Design review of a minibinder against interleukin-1

A phenylalanine on one strand of interleukin-1, an inflammatory cytokine, lies among the hydrophobic side chains that meet this binder's helix. The binder, a 64-residue miniprotein, also runs a strand along the neighbouring surface.

Target sequence: MEQHQLLRYPSHHLIRDSQQMVWILKGKSLIAVPFSDNVRPVSLAIIACRDTEFYSEGKGTPFYLGIKDQNLCLCCTEIQGIPTLQLQERNIMDLYWETKGQESFLFFSSEEGSTFVFQSVSCPGWFIATSSVVGQPVTLTKERGTTENTNFYLDGEN

Starting binder sequence: MSERDEGAQDLEFEFEFELAGERLRLRMSAPGVPPRDQLRVAALAMKLAKQAERAFRAYVRRRR

This is the structural model for those sequences.
């Protein structure tokens, strides 16, 4: 018997930044590259946190973010005092079924026009970002609207 | 209509609230949600769940 009475699954999306770069998985790092027929973009798995203690009007909806079929989730971890985006080996549904929200794995999502912005819940003021330089890692930044892209398009996947 | 057929998913949300021995279980479903709306529907479900939680807690506290 499945642990939930109704089938609940993450939604799956192709993610692109304002320069139309897509994400690829290289080892345990996400790398932003231009799309081409030779690129296999990740499918981003997204599911809302069940813990309403993390809901706050105006901050966006708290989501877990993972990589489809890879048992990897995005996480904000402080390394030497600096919030850093990491992929950790975790099952996104195990995070989802925890009664208490797993804060370091949560990101507030909000809309800006037709795009989405993702802010770390555990590290307020830090946003998922891509560089304008091709082939750089997906990161966290505290400065929006500079050289880094923090606005993302989410396309559905079949 | 065509967007509903491409990558559409039936979304299901379940929340449970407990206060002072009282429980409220909230289930919401949204059939056939197109991919571009899936995060929006999840956001709506979370907002509604928080509103329900606040009302539930207020109700339980008034009976005390």
């Amino acid at each position: 018997m499945e642990q939930h009475q109704l089938l609940r699954y993450p939604s799956h999306h192709l993610i692109r930044d304002s320069q139309q770069m897509v994400w690829i998985l290289k080892g345990k790092s996400l790398i932003a590259v231009p799309f081409s027929d030779n690129v296999r973009p990740v499918s981003l798995a997204i599911i809302a946190c069940r813990d309403t203690e993390f809901y706050s009007e105006g901050k966006g909806t708290p989501f877990y973010l993972g990589i489809k079929d890879q048992n990897l989730c995005l996480c904000c971890t402080e390394i030497q005092g600096i919030p850093t985006l990491q992929l950790q080996e975790r099952n996104i549904m195990d995070l989802y079924w925890e009664t208490k929200g797993q804060e370091s794995f949560l990101f507030f999502s909000s809309e800006e026009g037709s795009t989405f912005v993702f802010q770390s819940v555990s590290c307020p003021g830090w946003f998922i970002a891509t560089s304008s330089v091709v082939g750089q890692p997906v990161t966290l930044t505290k400065e929006r609207g500079t050289t880094e892209n923090t606005n993302f398009y989410l396309d559905g996947e079949n | 209509m065509s967007e509903r057929d491409e990558g559409a998913q039936d979304l299901e949300f379940e929340f449970e609230f407990e206060l002072a021995g009282e429980r409220l279980r909230l289930r919401m479903s949204a059939p056939g949600v197109p991919p571009r709306d899936q995060l929006r529907v999840a956001a709506l479900a979370m907002k509604l769940a928080k509103q329900a939680e606040r009302a539930f807690r207020a109700y339980v506290r008034r009976r005390r």

That phenylalanine is the target's Phe63, and it touches binder Leu39 and Ala42. Further along the helix, binder Met46, Lys47 and Lys50 meet target Tyr55, while Phe15 on the first strand rests against target Arg50 and Thr52. All structures here are computed, and each effect comes from comparing predicted interfaces rather than from measurement. Every mutant is made from the incumbent, the best design so far, and judged against it. Substitutions always refer to the binder.

Mutant 1 combines E12Q and E14L on the first strand with A43V on the helix. Glu12 lies against target Leu6, Glu14 grazes target Arg8, Arg50 and Tyr96, and Ala43 rests on target Thr61. In this variant, the binder's predicted hold on the target is weaker, and the starting design remains the incumbent. No reliable placement of the binder emerges, so there are no new contacts to read. Removing acids near the target's arginines could be costly, as could a branched side chain against Thr61, but these effects cannot be separated.

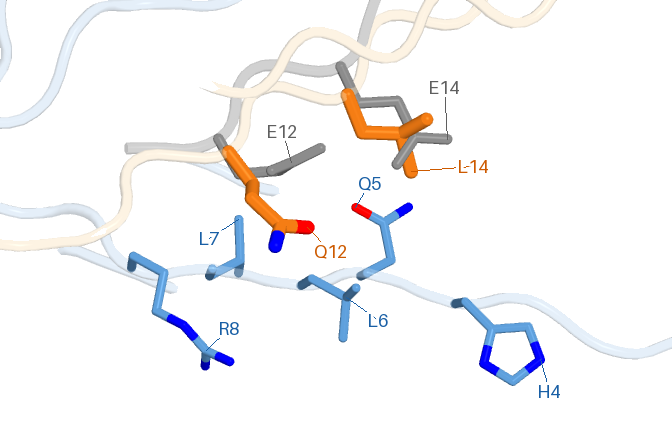
E12Q and E14L are shown near target Leu6, Leu7 and Arg8, with old side chains in gray, new ones in orange and target residues in blue. Each close-up shows one of several predicted models, with close polar atoms joined by dashes; the text follows the consensus of the predictions, so the two can differ.

Mutant 2 makes the substitution K47R on the helix, where the lysine leans on target Tyr55. With K47R installed, the design is expected to be a roughly equivalent binder, so the incumbent stays. Arginine leans on the same ring. Both residues have a long aliphatic stem, which probably serves this contact whichever charged group ends it.

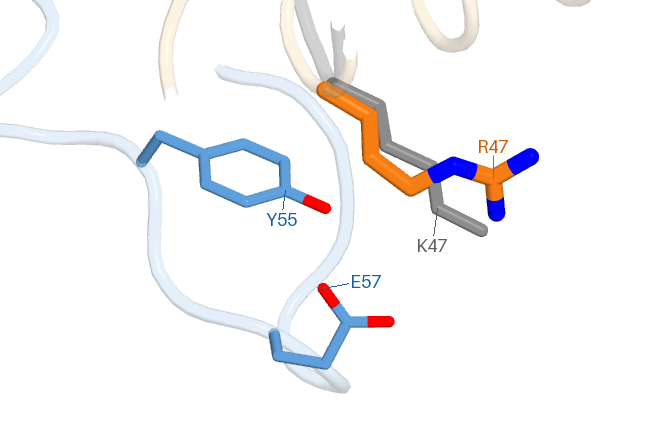
K47R is shown beside target Tyr55 and Glu57.

Mutant 3 pairs R25A on the second strand with L39K on the helix. Arg25 has no lasting contact with the target, whereas Leu39 nestles among target His13, Ile46, Phe63, Phe116 and Leu154. The sequence containing both is predicted to bind more loosely and is set aside. Its position on the target becomes uncertain. The likelier cause is the lysine, since burying a charge among mostly nonpolar groups is expensive, although R25A is not tested alone.

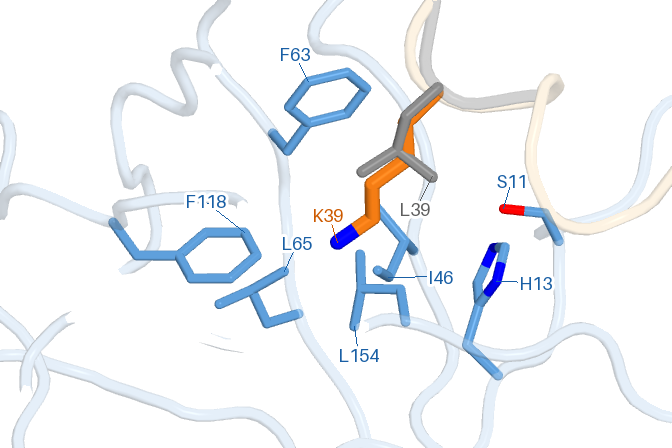
L39K, with the mutant laid onto the earlier design's pose, is shown among target His13, Ile46, Phe63 and Leu154.

Mutant 4 introduces F13H on the first strand, at a phenylalanine with no consistent target contact. Modelled engagement of the target intensifies, and this mutant becomes the incumbent. Binder His13 just reaches target Ala48 and Tyr96. A smaller ring that can hydrogen bond may suit this partly polar surface, but such faint contacts do not by themselves explain the gain.

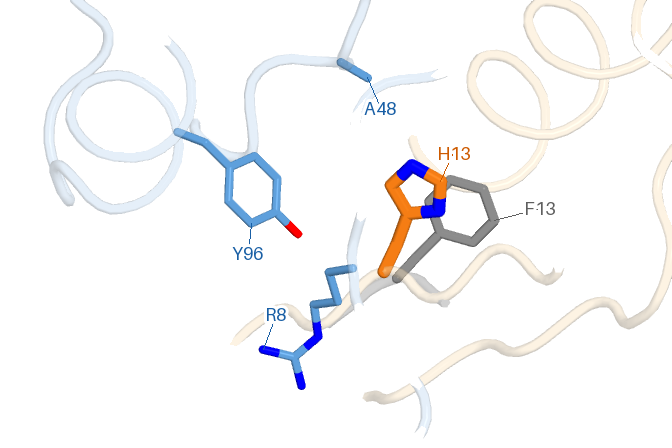
F13H is shown near target Arg8, Ala48 and Tyr96.

Mutant 5 reverses a charge on the helix with E53K. The binder's Glu53 hydrogen bonds to target Thr52, close to the target's own Glu53. In the E53K variant, the computed hold on the target is about the same, and the substitution is not kept. The lysine forms a salt bridge with target Glu53, and binder Lys50 gains a hydrogen bond to the backbone of target Tyr55. The new ion pair may simply offset the lost bond to Thr52, since salt bridges exposed to water often add little.

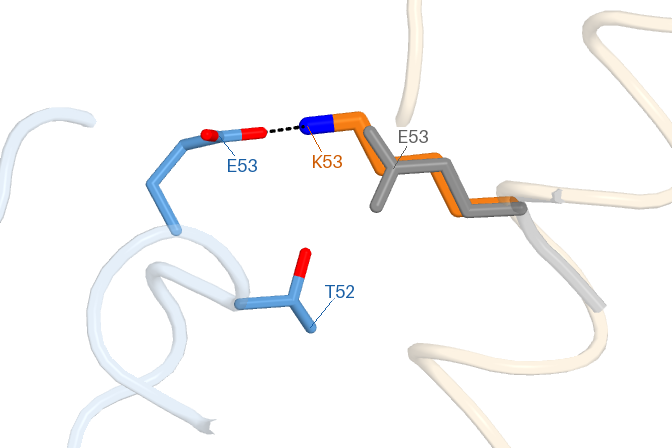
E53K is shown beside target Thr52 and Glu53.

Mutant 6 places E6T in the loop near the binder's N terminus, where the glutamate brushes target Asn158. With E6T installed, predicted binding is essentially equivalent, and the incumbent stands. Threonine brushes the same residue, and elsewhere binder Met46 picks up contact with target Thr61. Position 6 seems too peripheral for this change of size and charge to matter.

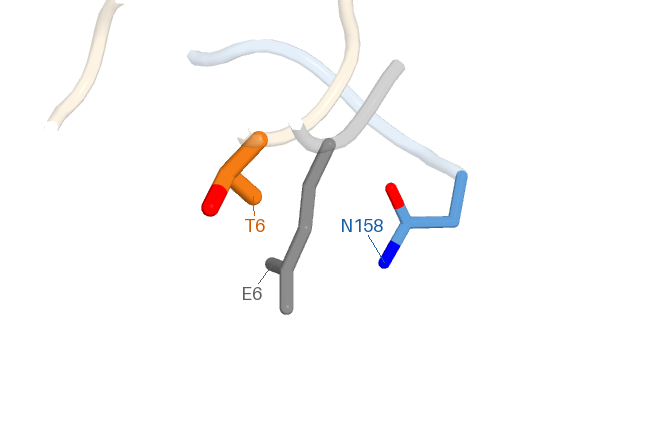
E6T is shown near target Asn158.

Mutant 7 carries A43L, on the helix where alanine's methyl group meets target Thr61. This sequence is predicted to bind far more loosely and is discarded. The binder no longer has a dependable modelled position. Leucine probably needs more room than this face of the helix allows, prising it away from the target. Crowding would also fit the valine in mutant 1, though only here is position 43 changed alone.

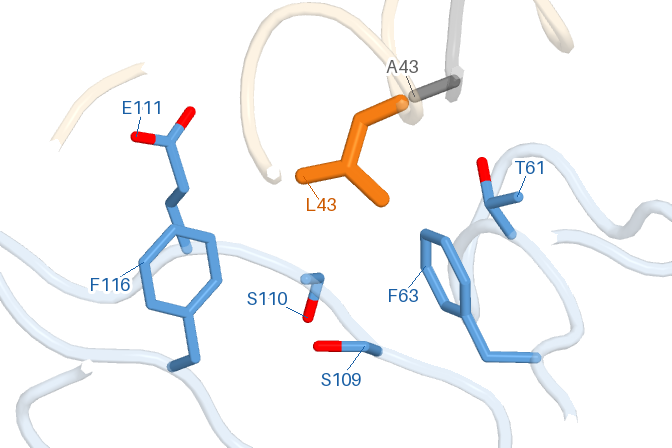
A43L is shown with target Thr61, Phe63, Glu111 and Phe116.

Mutant 8 joins G7H in the N-terminal loop to K47V on the helix. Gly7 lightly touches target Glu157, and Lys47 lies on target Tyr55. Predicted engagement persists more or less unchanged, so neither substitution goes forward. His7 contacts target Gly156 and Glu157 and hydrogen bonds to Asn158, Val47 keeps the contact with Tyr55, and binder Ala43 loses touch with Thr61. Contacts at the target's chain end may be worth little if that segment is mobile, although the substitutions could also be cancelling each other.

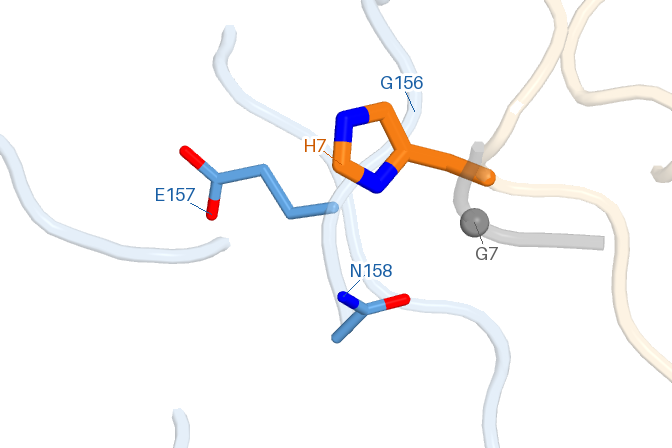
G7H is shown beside target Gly156, Glu157 and Asn158.

Mutant 9 makes the substitution L39S, at the helix leucine surrounded by target Ile46, Phe63, Phe116 and Leu154. In the L39S variant, the binder's predicted hold is much weaker, and the incumbent is retained. The complex has no well-defined arrangement. Serine is short and polar, so it presumably leaves the hydrophobic pocket unfilled and offers a hydroxyl where partners are scarce. With nothing else changed, the loss belongs to position 39.

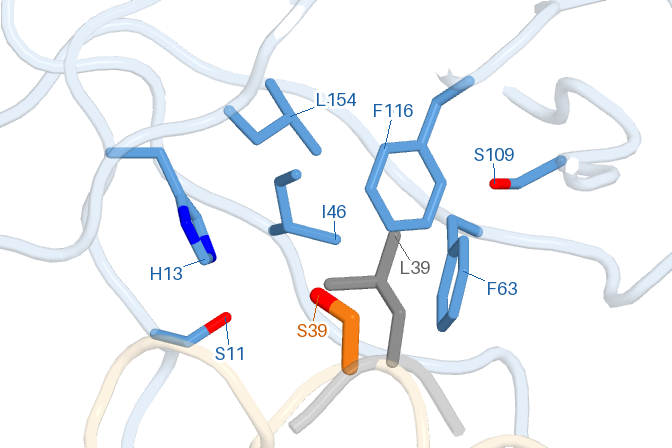
L39S is shown among target Ile46, Phe63, Phe116 and Leu154.

Mutant 10 puts E12F on the first strand. In the incumbent, Glu12 contacts target Leu6 and Arg8 and forms a salt bridge with the latter. With E12F installed, the design is expected to bind about as well, and Glu12 stays. Phenylalanine lies against Arg8, giving up the salt bridge and the Leu6 contact. An aromatic face can pair favorably with an arginine, which may make up for what is lost.

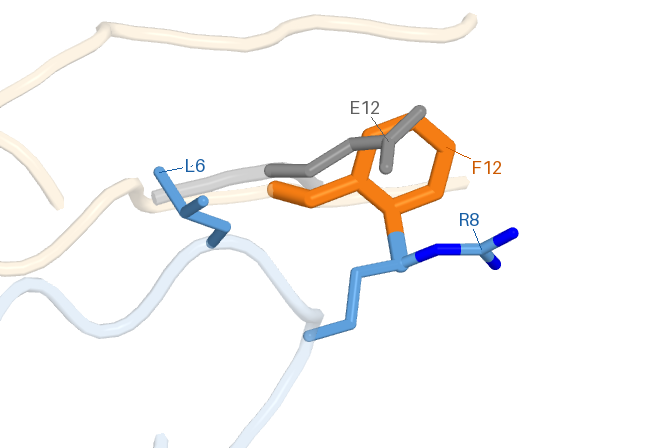
E12F is shown beside target Leu6 and Arg8.

Mutant 11 combines E14D on the first strand with A49G and E53R on the helix. Glu14 rests on target Arg8 and forms a salt bridge with it, Ala49 grazes target Thr52, and binder Glu53 hydrogen bonds to that threonine. The sequence containing these substitutions is predicted to bind far more tightly, and all of them pass into the new incumbent. Asp14 keeps the salt bridge, hydrogen bonds to target Tyr96 through both backbone and side chain, and contacts Trp97. Its neighbour His13 settles onto target Ala48 and Tyr96 and bonds to the backbone of Cys49. On the helix, Arg53 pairs with target Glu53, Gly49 still grazes Thr52, and Met46 loses contact with Thr52. The shorter acid may let the strand sit closer, and lysine made the same pairing with Glu53 without benefit. That points toward the strand, but no substitution here is isolated.

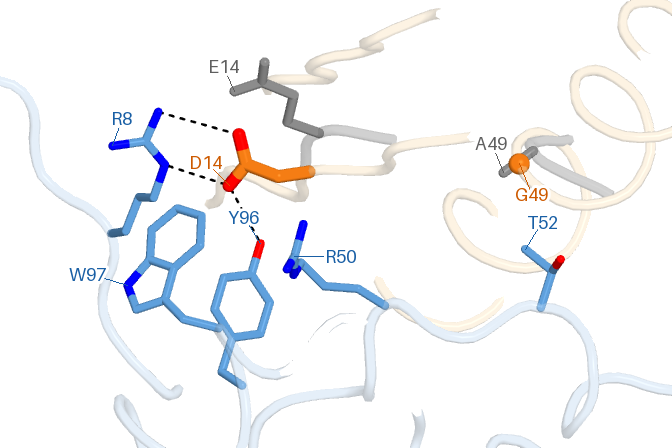
E14D and A49G are shown with target Arg8, Thr52, Tyr96 and Trp97.

Mutant 12 changes adjacent residues of the first strand with L11F and E12Y. Leu11 makes no regular target contact, while Glu12 lies against target Arg8 in a salt bridge. Computed engagement of the target intensifies, making this mutant the incumbent. Tyr12 rests on target Leu7 and Tyr9, while Phe11 stays off the interface. Binder Gln9 now contacts Arg8, and binder Arg27 hydrogen bonds to Tyr9 and no longer sits near the like charge of Arg8. The contact between Ala43 and target Thr61 drops away. A better fit along the target's N-terminal loop is a plausible reason for the gain. Still, phenylalanine at 12 was neutral earlier and Phe11 could act indirectly, so the credit belongs to the pair.

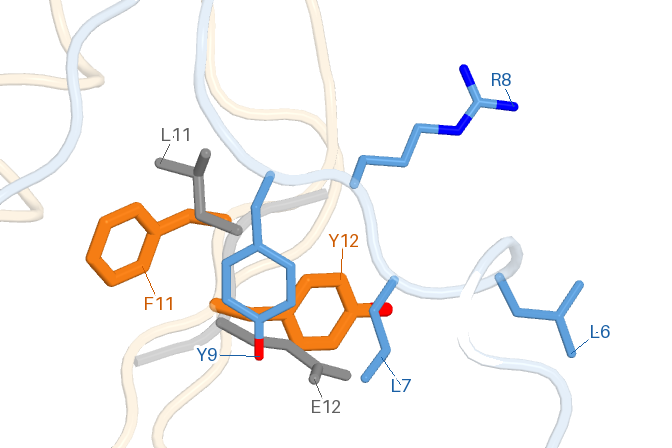
E12Y and L11F are shown near target Leu7, Arg8 and Tyr9.

Mutant 13 introduces L39G, removing the helix side chain that sits among target Ile46, Phe63, Phe116 and Leu154. In the L39G variant, the modelled hold on the target is weaker, so the leucine stays. Glycine only skims target Thr61 and Phe63, and binder Gln9 loses its hydrogen bond to the backbone of target Pro10. An emptied pocket is the likely cost, perhaps along with a less stable helix. The binder does keep a defined position, unlike the serine mutant, possibly because the strand now has more contacts to anchor it.

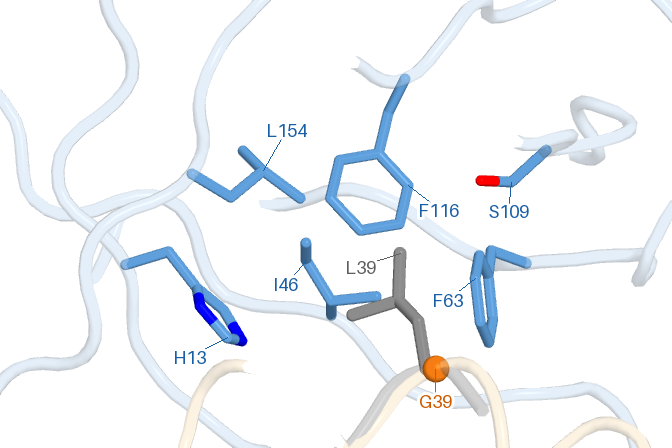
L39G is shown among target Ile46, Phe63, Phe116 and Leu154.

Mutant 14 makes the substitutions L39R and R40L on the helix. Leu39 occupies the pocket at target Phe63, and Arg40 lies along target Glu111 in a salt bridge. With both installed, the design is predicted to be a far inferior binder and is dropped. No trustworthy model of the complex results. The exchange presumably puts a charge into the hydrophobic pocket while depriving Glu111 of its partner. The other mutants at position 39 make the arginine a strong suspect, but the cost of R40L alone is unknown.

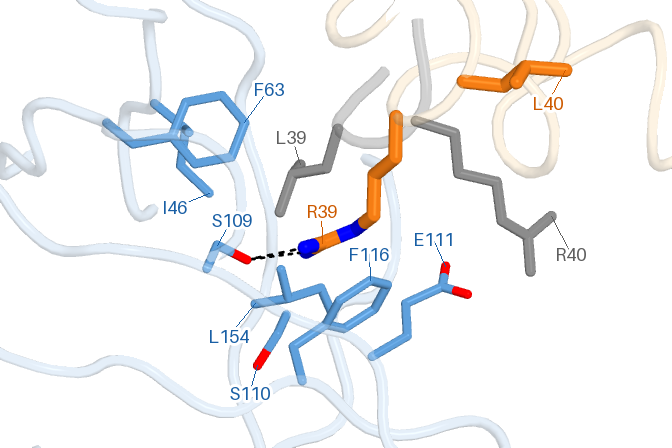
L39R and R40L are shown with target Phe63, Glu111, Phe116 and Leu154.

Mutant 15 shortens a helix residue with K50A. The lysine contacts target Thr52 and Tyr55 and hydrogen bonds to the Tyr55 backbone. This sequence is predicted to bind with much the same tightness, leaving the incumbent in place. Alanine still touches Tyr55, but the lysine's other contacts disappear, as does the bond from binder Gln9 to target Pro10. These hydrogen bonds apparently contribute little, perhaps because water readily replaces them.

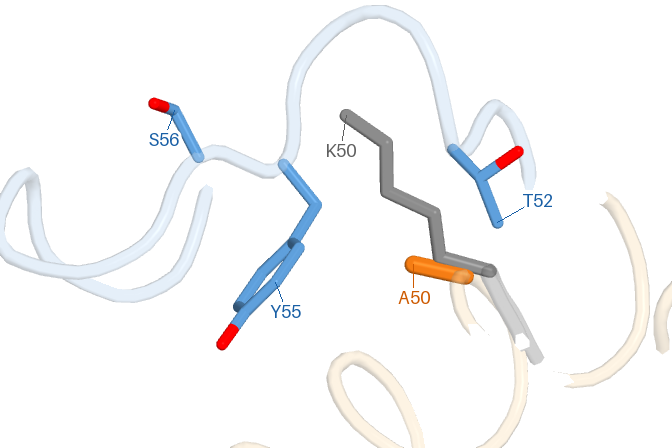
K50A is shown beside target Thr52, Tyr55 and Ser56.

Mutant 16 carries R36K, early in the helix, where the arginine has no persistent target contact. Expected engagement of the target is essentially unaltered, and the substitution is not adopted. Lysine likewise stays clear of the target. Exchanging similar charges outside the interface probably leaves the fit undisturbed.

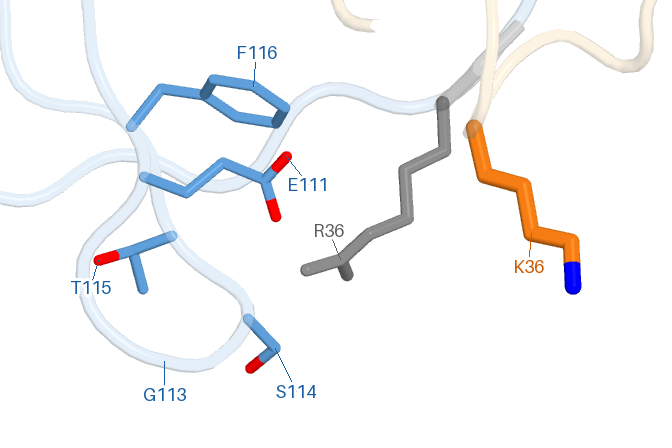
R36K is shown near target Glu111, Ser114 and Phe116.

Mutant 17 combines Y12H and F15L on the first strand with P35V on the helix. Tyr12 contacts target Leu7 and Tyr9, Phe15 contacts target Arg50 and Thr52, and Pro35 contacts target Gly156. In this variant, the predicted hold is about the same, and the incumbent remains. His12 keeps only Tyr9 and Leu15 only Arg50, while Val35 touches Asp155 as well as Gly156. Binder Gln9 gains contact with target Ser11. Binder His13 reaches Arg50 and trades its hydrogen bond to Cys49 for one to Tyr96, while Asp14 loses side-chain bonds to Tyr9 and Tyr96. The strand seems able to rearrange its contacts, with gains roughly balancing losses.

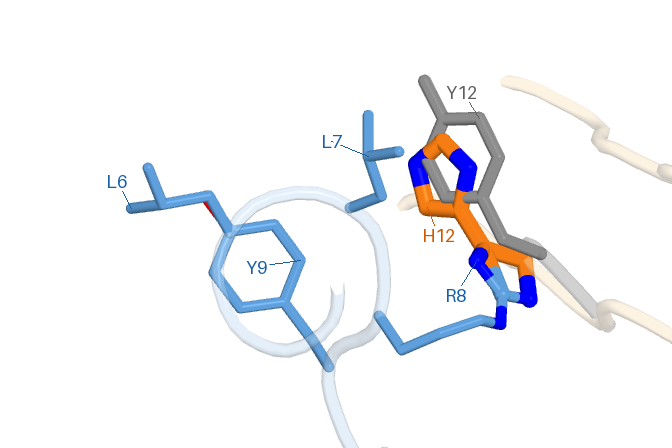
Y12H is shown near target Leu7, Arg8 and Tyr9.

The best design overall is mutant 12, which carries L11F, E12Y, F13H, E14D, A49G and E53R. It has a confidently modelled interface and is predicted to bind far better than the starting design.

Final binder sequence: MSERDEGAQDFYHDFEFELAGERLRLRMSAPGVPPRDQLRVAALAMKLGKQARRAFRAYVRRRR

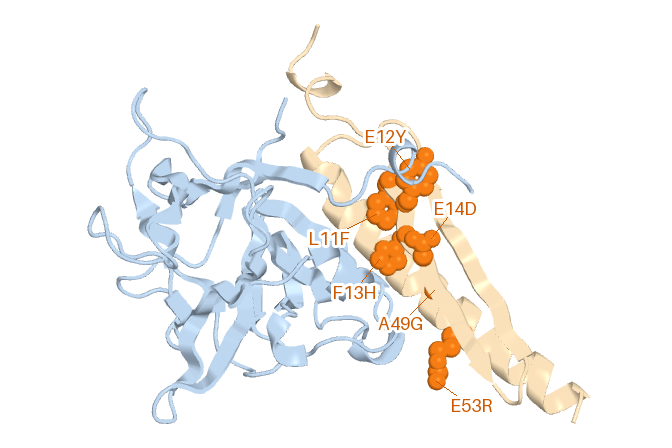
The whole final complex is shown with the target in pale blue, the binder in pale orange and side chains that differ from the start as orange spheres.

The predictions favor a binder that fills the target's pocket of Ile46, Phe63, Phe116 and Leu154 with a hydrophobic side chain, here Leu39. Every mutant with a charged, polar or absent side chain there fares worse. They also favor a small residue at binder position 43, near target Thr61, where bulk is best avoided. Binder Ala42 against Phe63, Met46 against Tyr55 and Pro62, and Arg40 paired with Glu111 support this face, though none is tested alone.

Along the strand, the favored arrangement is an aromatic residue at binder position 12 against target Tyr9, histidine at 13 against Ala48, Cys49 and Tyr96, and a short acid at 14 that hydrogen bonds to Tyr9 and Tyr96 beside Trp97. Of these, only the histidine shows a predicted benefit on its own. Binder positions 6, 36, 47 and 50 tolerate the substitutions tried, and neither added contacts at the target's C terminus nor a lone salt bridge to its Glu53 brings a computed gain. The predictions therefore favor preserving the close fit of the helix around Leu39 and refining the strand between target Tyr9 and Tyr96.